Substitutions in a nanobody designed against YhbY

Target, the ribosome assembly RNA-binding protein YhbY from a Bacillota bacterium: MLSSKARSYLRMMGNELEPVVYIGREGVSEAIISQADGVLETRELVKVRLLPDKGLTARAIAEILAGATGADIVQVVGNNFLLFRASVKKPRIELPAD

Starting nanobody (VHH): QVQLVESGGGLVQAGGSLRLSCAASGFTVSDFSPWWYRQAPGKEREWVAAIVLDGDATWYADSVKGRFTISRDNAKNTVYLQMNSLKPEDTAVYYCNVDRNTDDEGRIRYWGQGTQVTVSA

Predicted complex (target, then binder):
Amino acid sequence: MLSSKARSYLRMMGNELEPVVYIGREGVSEAIISQADGVLETRELVKVRLLPDKGLTARAIAEILAGATGADIVQVVGNNFLLFRASVKKPRIELPAD
Amino acid sequence: QVQLVESGGGLVQAGGSLRLSCAASGFTVSDFSPWWYRQAPGKEREWVAAIVLDGDATWYADSVKGRFTISRDNAKNTVYLQMNSLKPEDTAVYYCNVDRNTDDEGRIRYWGQGTQVTVSA
Repeated sequence: MLSSKARSYLRMMGNELEPVVYIGREGVSEAIISQADGVLETRELVKVRLLPDKGLTARAIAEILAGATGADIVQVVGNNFLLFRASVKKPRIELPAD
Repeated sequence: QVQLVESGGGLVQAGGSLRLSCAASGFTVSDFSPWWYRQAPGKEREWVAAIVLDGDATWYADSVKGRFTISRDNAKNTVYLQMNSLKPEDTAVYYCNVDRNTDDEGRIRYWGQGTQVTVSA
């Protein structure tokens, strides 16, 4: 579980990230979940962009994808959201201590 | 004291139906996103259905769409999973979970102990 300090640190890192997962008209598919799962394992902190197309909000989509992948929602801003999940095989991001 | 208690599992023949219940105590279920997960022997736990916080949208795994329905009765503080047209591959321990995963408050999750569902051919 991420502390408030860890969340702030991750948001600062995320400001420099480009989206690597895009969610379009089909919403959250099993293919998208598999892609996000793989990218979360390799990068740990992942920015996702929702292409405007449907009635579901970025926040709703973030909840779905985060729940399906076991990730924490770090930030939701406009049509972008930031997910974090520590790598099982090789953790890379060192979070600040509380 | 926070608790989630699943019930309604059992043995059923293929094509049958079961309704799982998940009774919550010590917290208000409507403050959380209810999820159902399942885990078959030797496999990883997988998501099945959810009601998300934002807009109360429902979402289902492709393998259960059209057969399973998640619902919530806030007056009874209870979450349900209606399972119709059951198949042997639906055999698993089913877990109730409530999740509050927000970018401003962090993440809070509570899990039940699980209920066994066995679908015979």

The site centred on a helical stretch of the target from Arg59 to Ala68 and the strand that followed it. Binder Trp35, Trp47, Val52 and Trp59 covered a largely nonpolar patch that included target Ile33, Ala60, Ile64 and Ala68, while the CDR2 backbone hydrogen-bonded to target Glu63. In CDR3, Asn101, Asp103 and Arg107 bonded to the target backbone in and just before the strand, and the last two formed salt bridges with target Arg59 and Asp72, respectively.

All structures and binding effects were predicted by a model, and experiments might show otherwise. Residues are numbered sequentially along each chain, not by an antibody scheme, and every substitution was in the binder.

1. Glu105Gly, in CDR3, ranked far lower than the starting design. The glutamate had made no steady contact with the target, yet the variant could not be placed with confidence. Lost contacts therefore did not explain the result, and the starting design remained the running best.

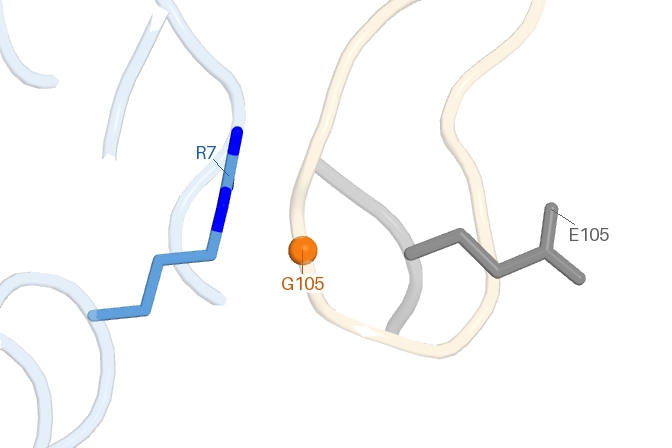
Glu105Gly is shown with target Arg7, with the old side chain in gray, the new residue in orange and the target in blue. In every panel, a dashed line is a polar contact in that particular model; the text counts only contacts that most of the models share.

2. Ile108Glu, also in CDR3, was predicted to strengthen binding greatly and became the running best. Neither side chain steadily touched the target, so the effect was presumably indirect. Binder Trp47 gained a hydrogen bond to the backbone of target Ala68, and binder Asp103 settled against target Ile73, although binder Trp59 lost its packing with target Val28. Binder Glu46 replaced Asp62 as the like charge near target Glu30.

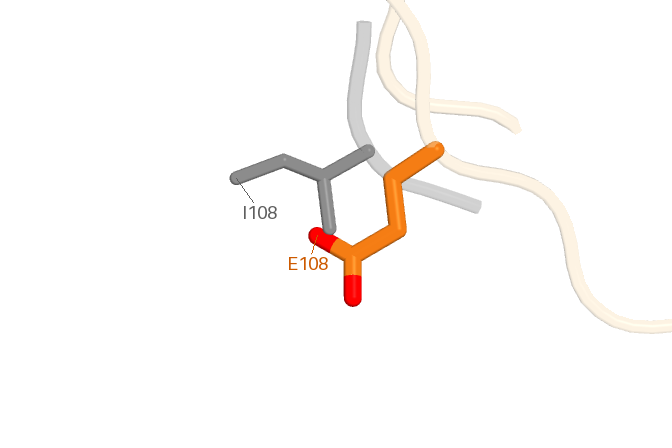
Ile108Glu is shown with no target residue close enough to draw.

3. Ser33Thr, in CDR1, was far less likely to bind than the running best, by the model. Threonine hydrogen-bonded to target Glu63, which serine had only grazed. Despite this and two new framework contacts, binder Asp54 lost its backbone bond to that glutamate and its packing against target Arg59. In this background, the disturbance of CDR2 may have outweighed the gains.

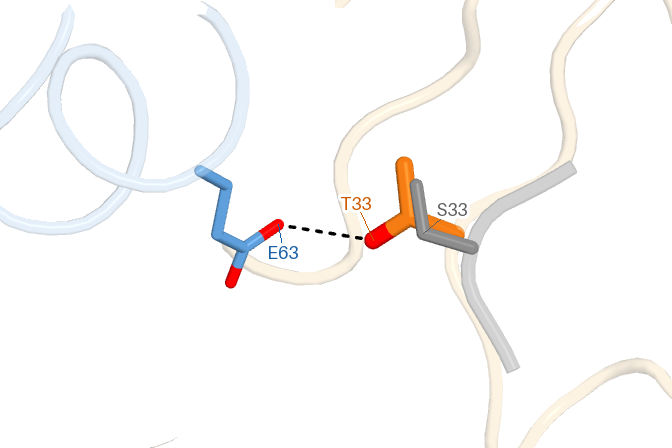
Ser33Thr is shown beside target Glu63.

4. Thr102Ser, in CDR3, ranked lower than the running best. Both residues hydrogen-bonded to target Arg7 through their own backbone, so the contacts did not reveal why removing a methyl group mattered.

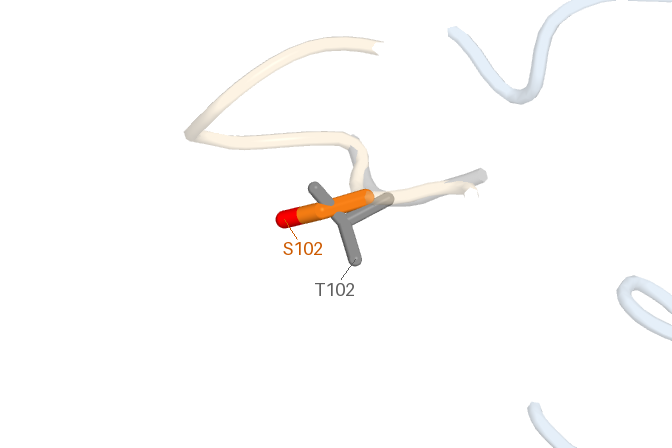
Thr102Ser is shown with no target residue near enough to draw.

5. Asp54His/Thr102Ser/Arg107Tyr/Arg109Lys, spanning CDR2 and CDR3, was predicted to weaken binding sharply. No reliable complex emerged. Previously, binder Asp54 had hydrogen-bonded to target Thr57, binder Arg107 had paired with target Asp72, and binder Arg109 had reached the backbone of target Gly67. Several polar interactions were at stake together, and no one substitution could be blamed.

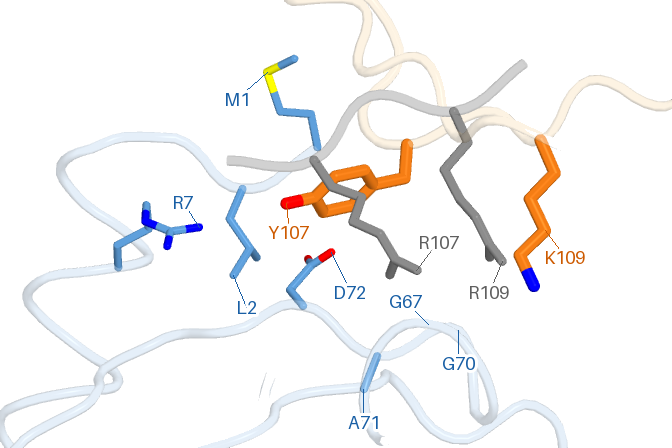
Arg107Tyr/Arg109Lys is overlaid on the earlier pose, near target Gly67, Gly70, Ala71 and Asp72.

6. With Leu53Asn in CDR2, the design ranked far lower. The residue kept its backbone hydrogen bond to target Glu63, but elsewhere binder Arg107 lost its salt bridge to target Asp72. That loss may have contributed, though how a polar side chain in CDR2 would cause it was unclear.

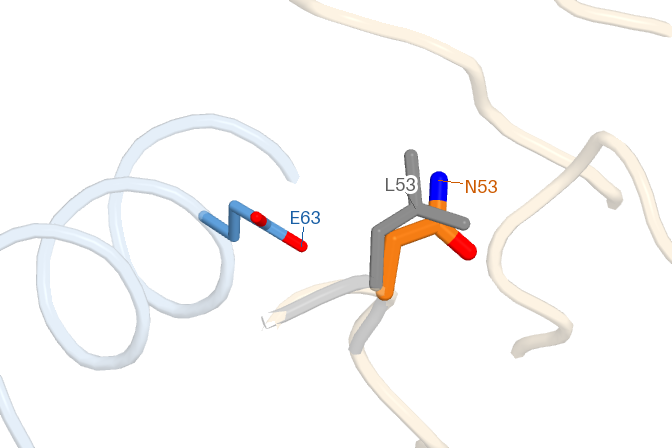
Leu53Asn is shown beside target Glu63.

7. Arg107Asp, in CDR3, was predicted to diminish binding severely. Arginine had hydrogen-bonded to the backbone of target Ala66, Gly70 and Ala71 and formed a salt bridge with target Asp72. The variant had no dependable pose, probably because aspartate could not donate such bonds and brought a negative charge toward an acidic partner.

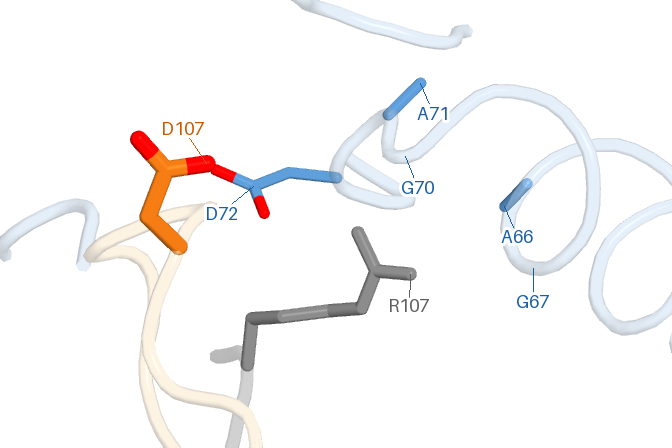
Arg107Asp is overlaid on the earlier pose, near target Ala66, Gly70, Ala71 and Asp72.

8. Leu53Ile, in CDR2, made the nanobody much less likely to bind, by the model. Isoleucine retained the backbone bond to target Glu63 and also packed against it, but neighbouring binder Asp54 lost its contacts with target Thr57 and Arg59. Branching closer to the backbone may have displaced the loop, suggesting that hydrophobicity alone was not enough here.

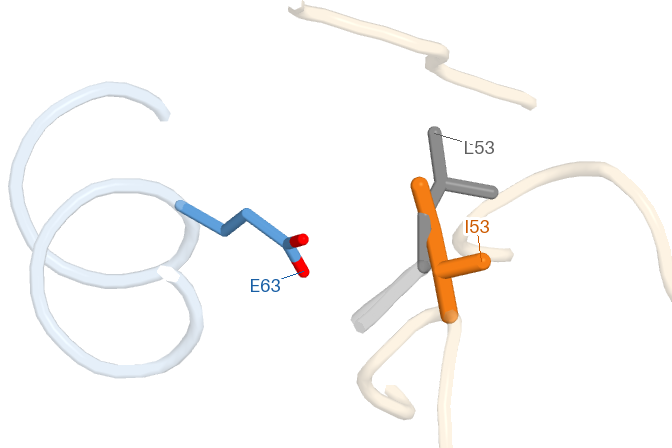
Leu53Ile is shown beside target Glu63.

9. Gly106Tyr, in CDR3, ranked far below the running best. Glycine had only brushed target Arg7, and with tyrosine the model found no convincing placement. A large ring may have been hard to accommodate at this point in the loop.

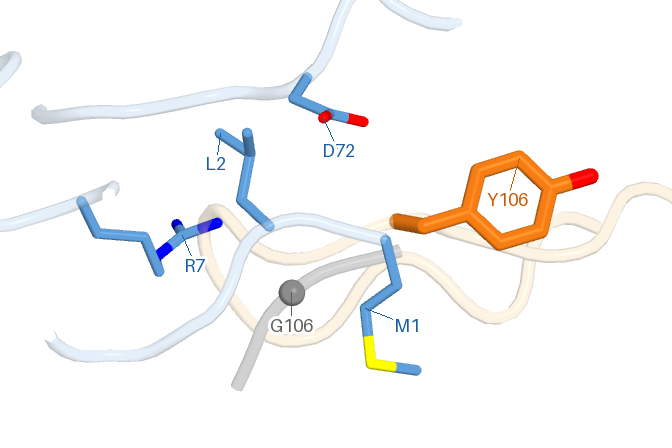
Gly106Tyr is overlaid on the earlier pose, near target Met1, Leu2, Arg7 and Asp72.

10. Asp103Met, in CDR3, was predicted to weaken binding greatly. Aspartate had formed a salt bridge with target Arg59, hydrogen-bonded to the backbone of target Val76 and rested against target Ile73 and Gln75. Uncharged methionine was poorly suited to the polar roles, which plausibly explained why no reliable complex was obtained.

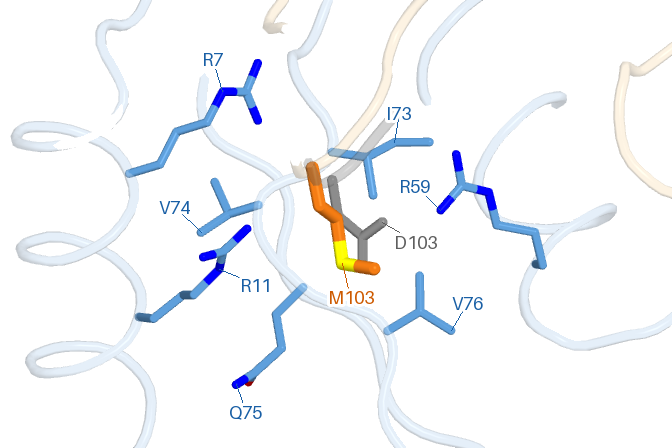
Asp103Met is shown among target Arg11, Arg59, Ile73, Gln75 and Val76.

11. The CDR3 pair Asn101Phe/Gly106Ser ranked far lower. Binder Asn101 had hydrogen-bonded to the backbone of target Ala71 and Ile73, a role that suits an amide and that a phenyl ring cannot fill. This may explain why the pose became uncertain, although the serine's share was not isolated.

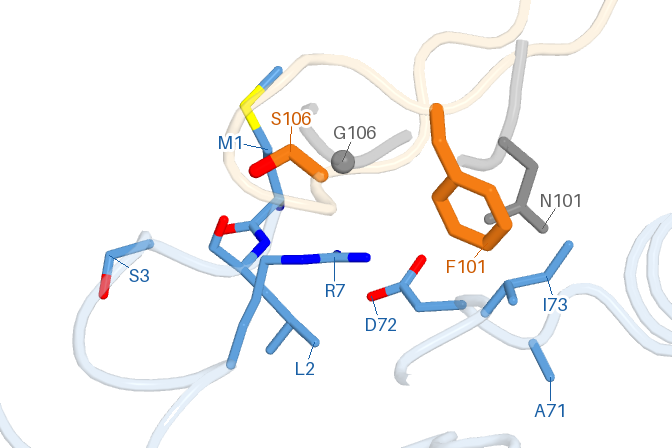
Asn101Phe/Gly106Ser is overlaid on the earlier pose, near target Arg7, Ala71, Asp72 and Ile73.

12. Trp35Phe/Val52Ser/Asn101Gly/Arg107Ile, across all three CDRs, was far less likely to bind, by the model. It shrank two side chains that had covered the helix around target Ile64 and removed two polar side chains that had engaged the region around target Ala71. The variant could not be placed reliably, and the individual effects were inseparable.

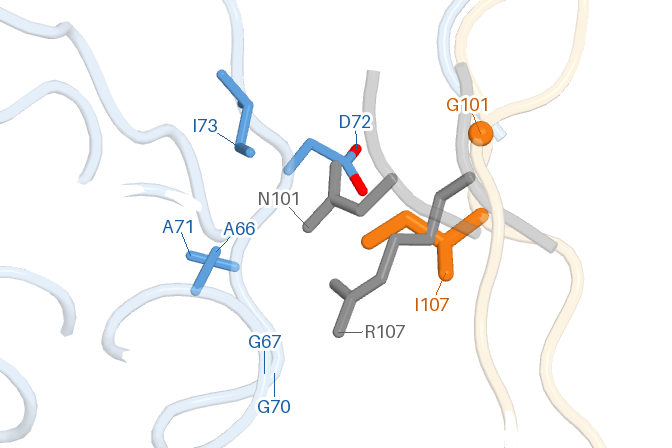
Asn101Gly/Arg107Ile is overlaid on the earlier pose, near target Ala66, Ala71, Asp72 and Ile73.

13. Leu53Trp/Asp54Thr/Trp59Phe/Arg109Tyr, in CDR2 and CDR3, was predicted to diminish binding sharply. Binder Trp59 had lain against target Ile33 and Ile64 and hydrogen-bonded to the backbone of target Val28, whereas phenylalanine has no ring donor. The other three positions had also made hydrogen bonds, and without a trustworthy pose the cause remained open.

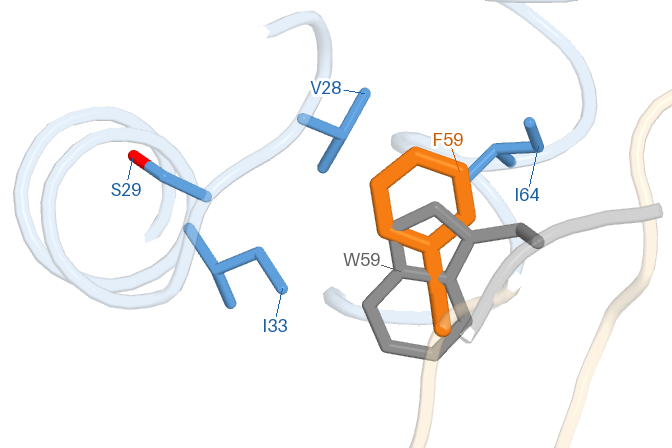
Trp59Phe is shown with target Val28, Ser29, Ile33 and Ile64.

14. Ala57Trp/Asn101Ile, in CDR2 and CDR3, ranked far lower. A bulky ring replaced the methyl group that had touched target Leu56, and a hydrocarbon replaced the amide beside target Ala71 and Ile73. Crowding, lost hydrogen bonds or both could have accounted for the lack of a well-defined complex.

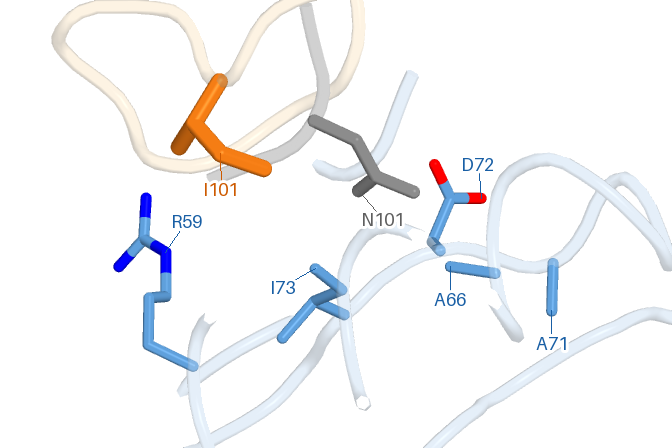
Asn101Ile is shown with target Arg59, Ala66, Ala71, Asp72 and Ile73.

15. Asn101Tyr, in CDR3, was predicted to weaken binding. Tyrosine kept a hydrogen bond to the backbone of target Ile73 but lost the one to target Ala71. The pose shifted, and binder Trp35 and Trp47 lost contacts with target Ala68 while other contacts formed nearby. The ring apparently fitted, but less well than the compact amide.

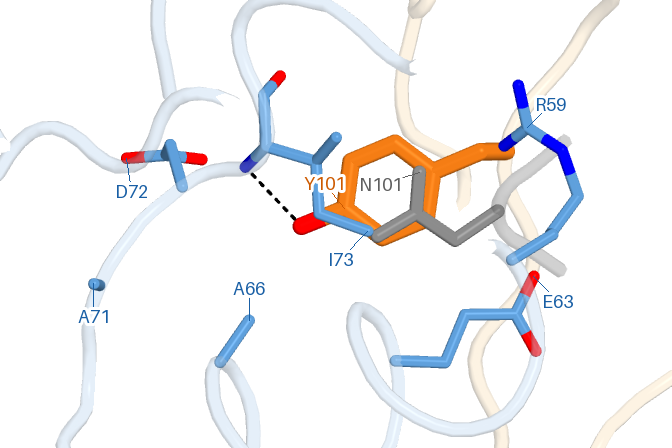
Asn101Tyr is shown near target Ala71, Asp72 and Ile73, with the earlier binder overlaid on the new pose.

16. Ser33Thr/Val52Thr/Gly55Arg/Glu105Gly, across all three CDRs, ranked higher and became the running best, with Ile108Glu retained. Binder Thr33 hydrogen-bonded to target Glu63, and binder Thr52, similar in shape to valine, preserved the packing against target Ala60, Glu63 and Ile64. Binder Arg55 added a contact with target Thr57, while binder Gly105 lightly touched target Arg7. Binder Glu46 no longer lay near the like charge of target Glu30. Ser33Thr and Glu105Gly had each ranked far lower alone, so their effects appeared to depend on context, and no single substitution could be credited.

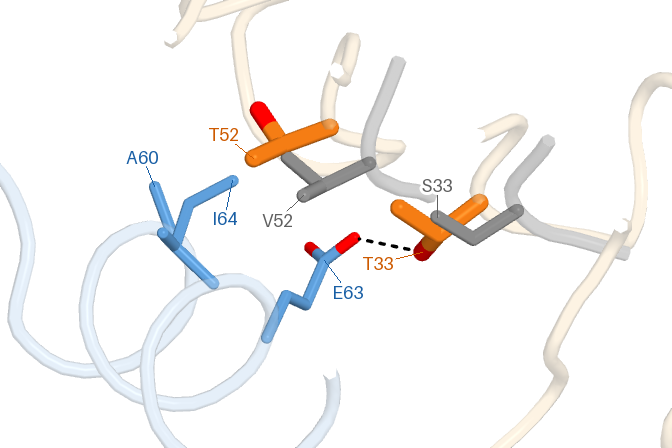
Ser33Thr/Val52Thr is shown with target Ala60, Glu63 and Ile64.

17. Ala57Val/Gly106Pro, in CDR2 and CDR3, was predicted to boost binding, and both substitutions were carried forward. Valine packed against target Ala60, which alanine had scarcely reached. Proline only grazed target Met1, where glycine had had no steady partner. Fuller coverage of the helix, a stiffer CDR3 or both may have helped.

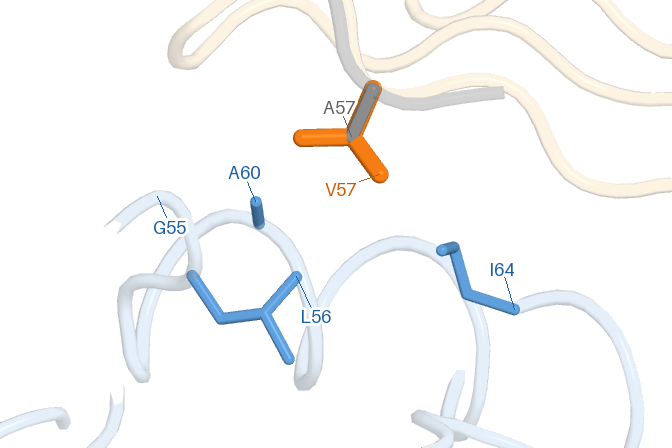
Ala57Val is shown with target Gly55, Leu56, Ala60 and Ile64.

18. Asp54Glu/Asp103Glu, in CDR2 and CDR3, ranked about level with the running best and was not retained. Binder Glu54 kept the hydrogen bond to target Thr57 and added a salt bridge to target Arg59. Binder Glu103 still paired with that arginine and bonded to the backbone of target Val76. The longer acids thus seemed tolerated, with no net advantage.

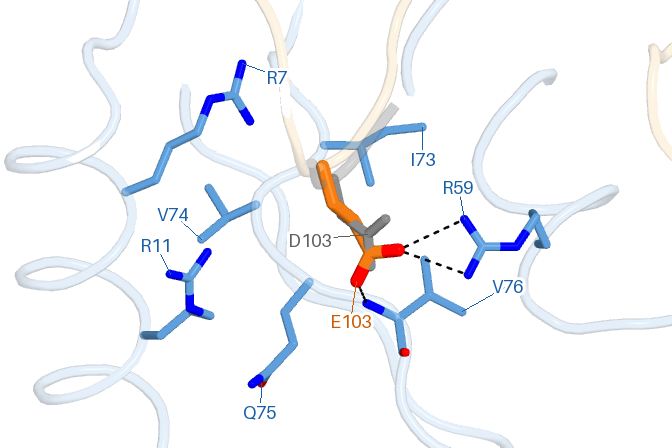
Asp103Glu is shown among target Arg7, Arg11, Arg59, Gln75 and Val76.

19. Arg55Thr/Asp103Trp, in CDR2 and CDR3, was much less likely to bind, by the model. Tryptophan lay across target Arg59 and Ile73 to Val76 but made neither the salt bridge nor the hydrogen bonds of aspartate. Threonine gave up arginine's contact with target Thr57, and binder Asp54 lost its bond to the same residue. Broader packing apparently did not compensate for the losses in the two loops.

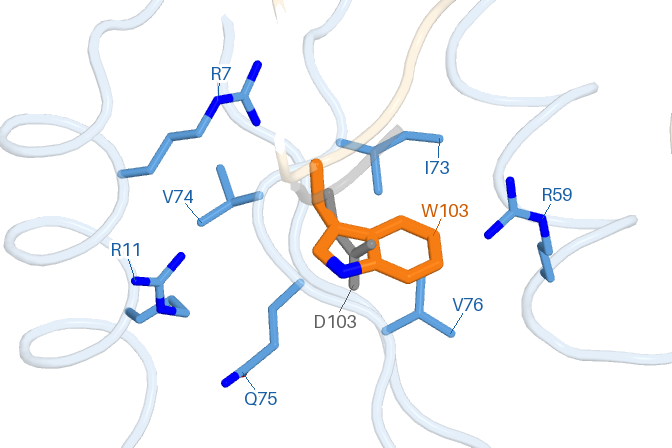
Asp103Trp is shown among target Arg59, Ile73, Val74, Gln75 and Val76.

The best design overall was variant 17, which carried Ser33Thr/Val52Thr/Gly55Arg/Ala57Val/Glu105Gly/Gly106Pro/Ile108Glu. It ranked far higher than the starting design, and its interface was predicted with confidence.

Final nanobody: QVQLVESGGGLVQAGGSLRLSCAASGFTVSDFTPWWYRQAPGKEREWVAAITLDRDVTWYADSVKGRFTISRDNAKNTVYLQMNSLKPEDTAVYYCNVDRNTDDGPRERYWGQGTQVTVSA

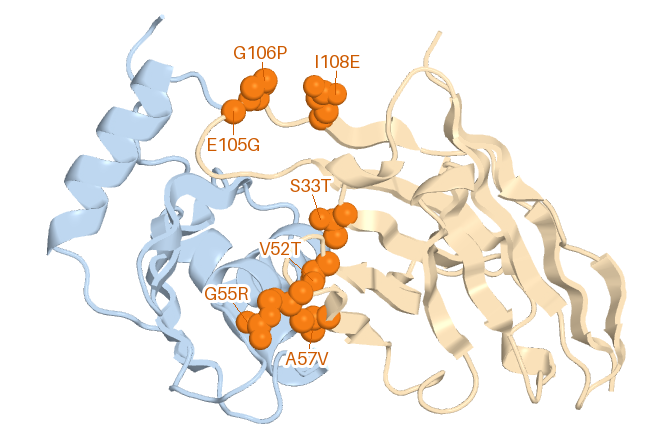
The final complex is shown with the target in pale blue, the binder in pale orange and side chains that differ from the start as orange spheres.

Along the target's strand, the predictions favored polar CDR3 side chains matched to backbone groups and charges. These were a compact amide at binder position 101, an acid at 103 facing target Arg59, and arginine at 107 facing target Asp72. Over the helical surface, the favored designs kept binder Trp35, Trp47 and Trp59, with small side chains at 52 and 57, leucine at 53 and an acid at 54 beside target Thr57. Glutamate at binder position 108 was strongly favored without any steady contact, whereas binder Thr33, Thr52, Arg55, Val57, Gly105 and Pro106 were supported only in combination.

The predictions argued against charge reversal at binder position 107, nonpolar or aromatic replacements at 101 and 103, and tyrosine at 106, although some of that evidence came from combined substitutions. Even the conservative Leu53Ile and Thr102Ser were disfavored. Added contacts accompanied a higher rank only when CDR2 kept its bonds to target Thr57 and Glu63 and CDR3 kept its salt bridges.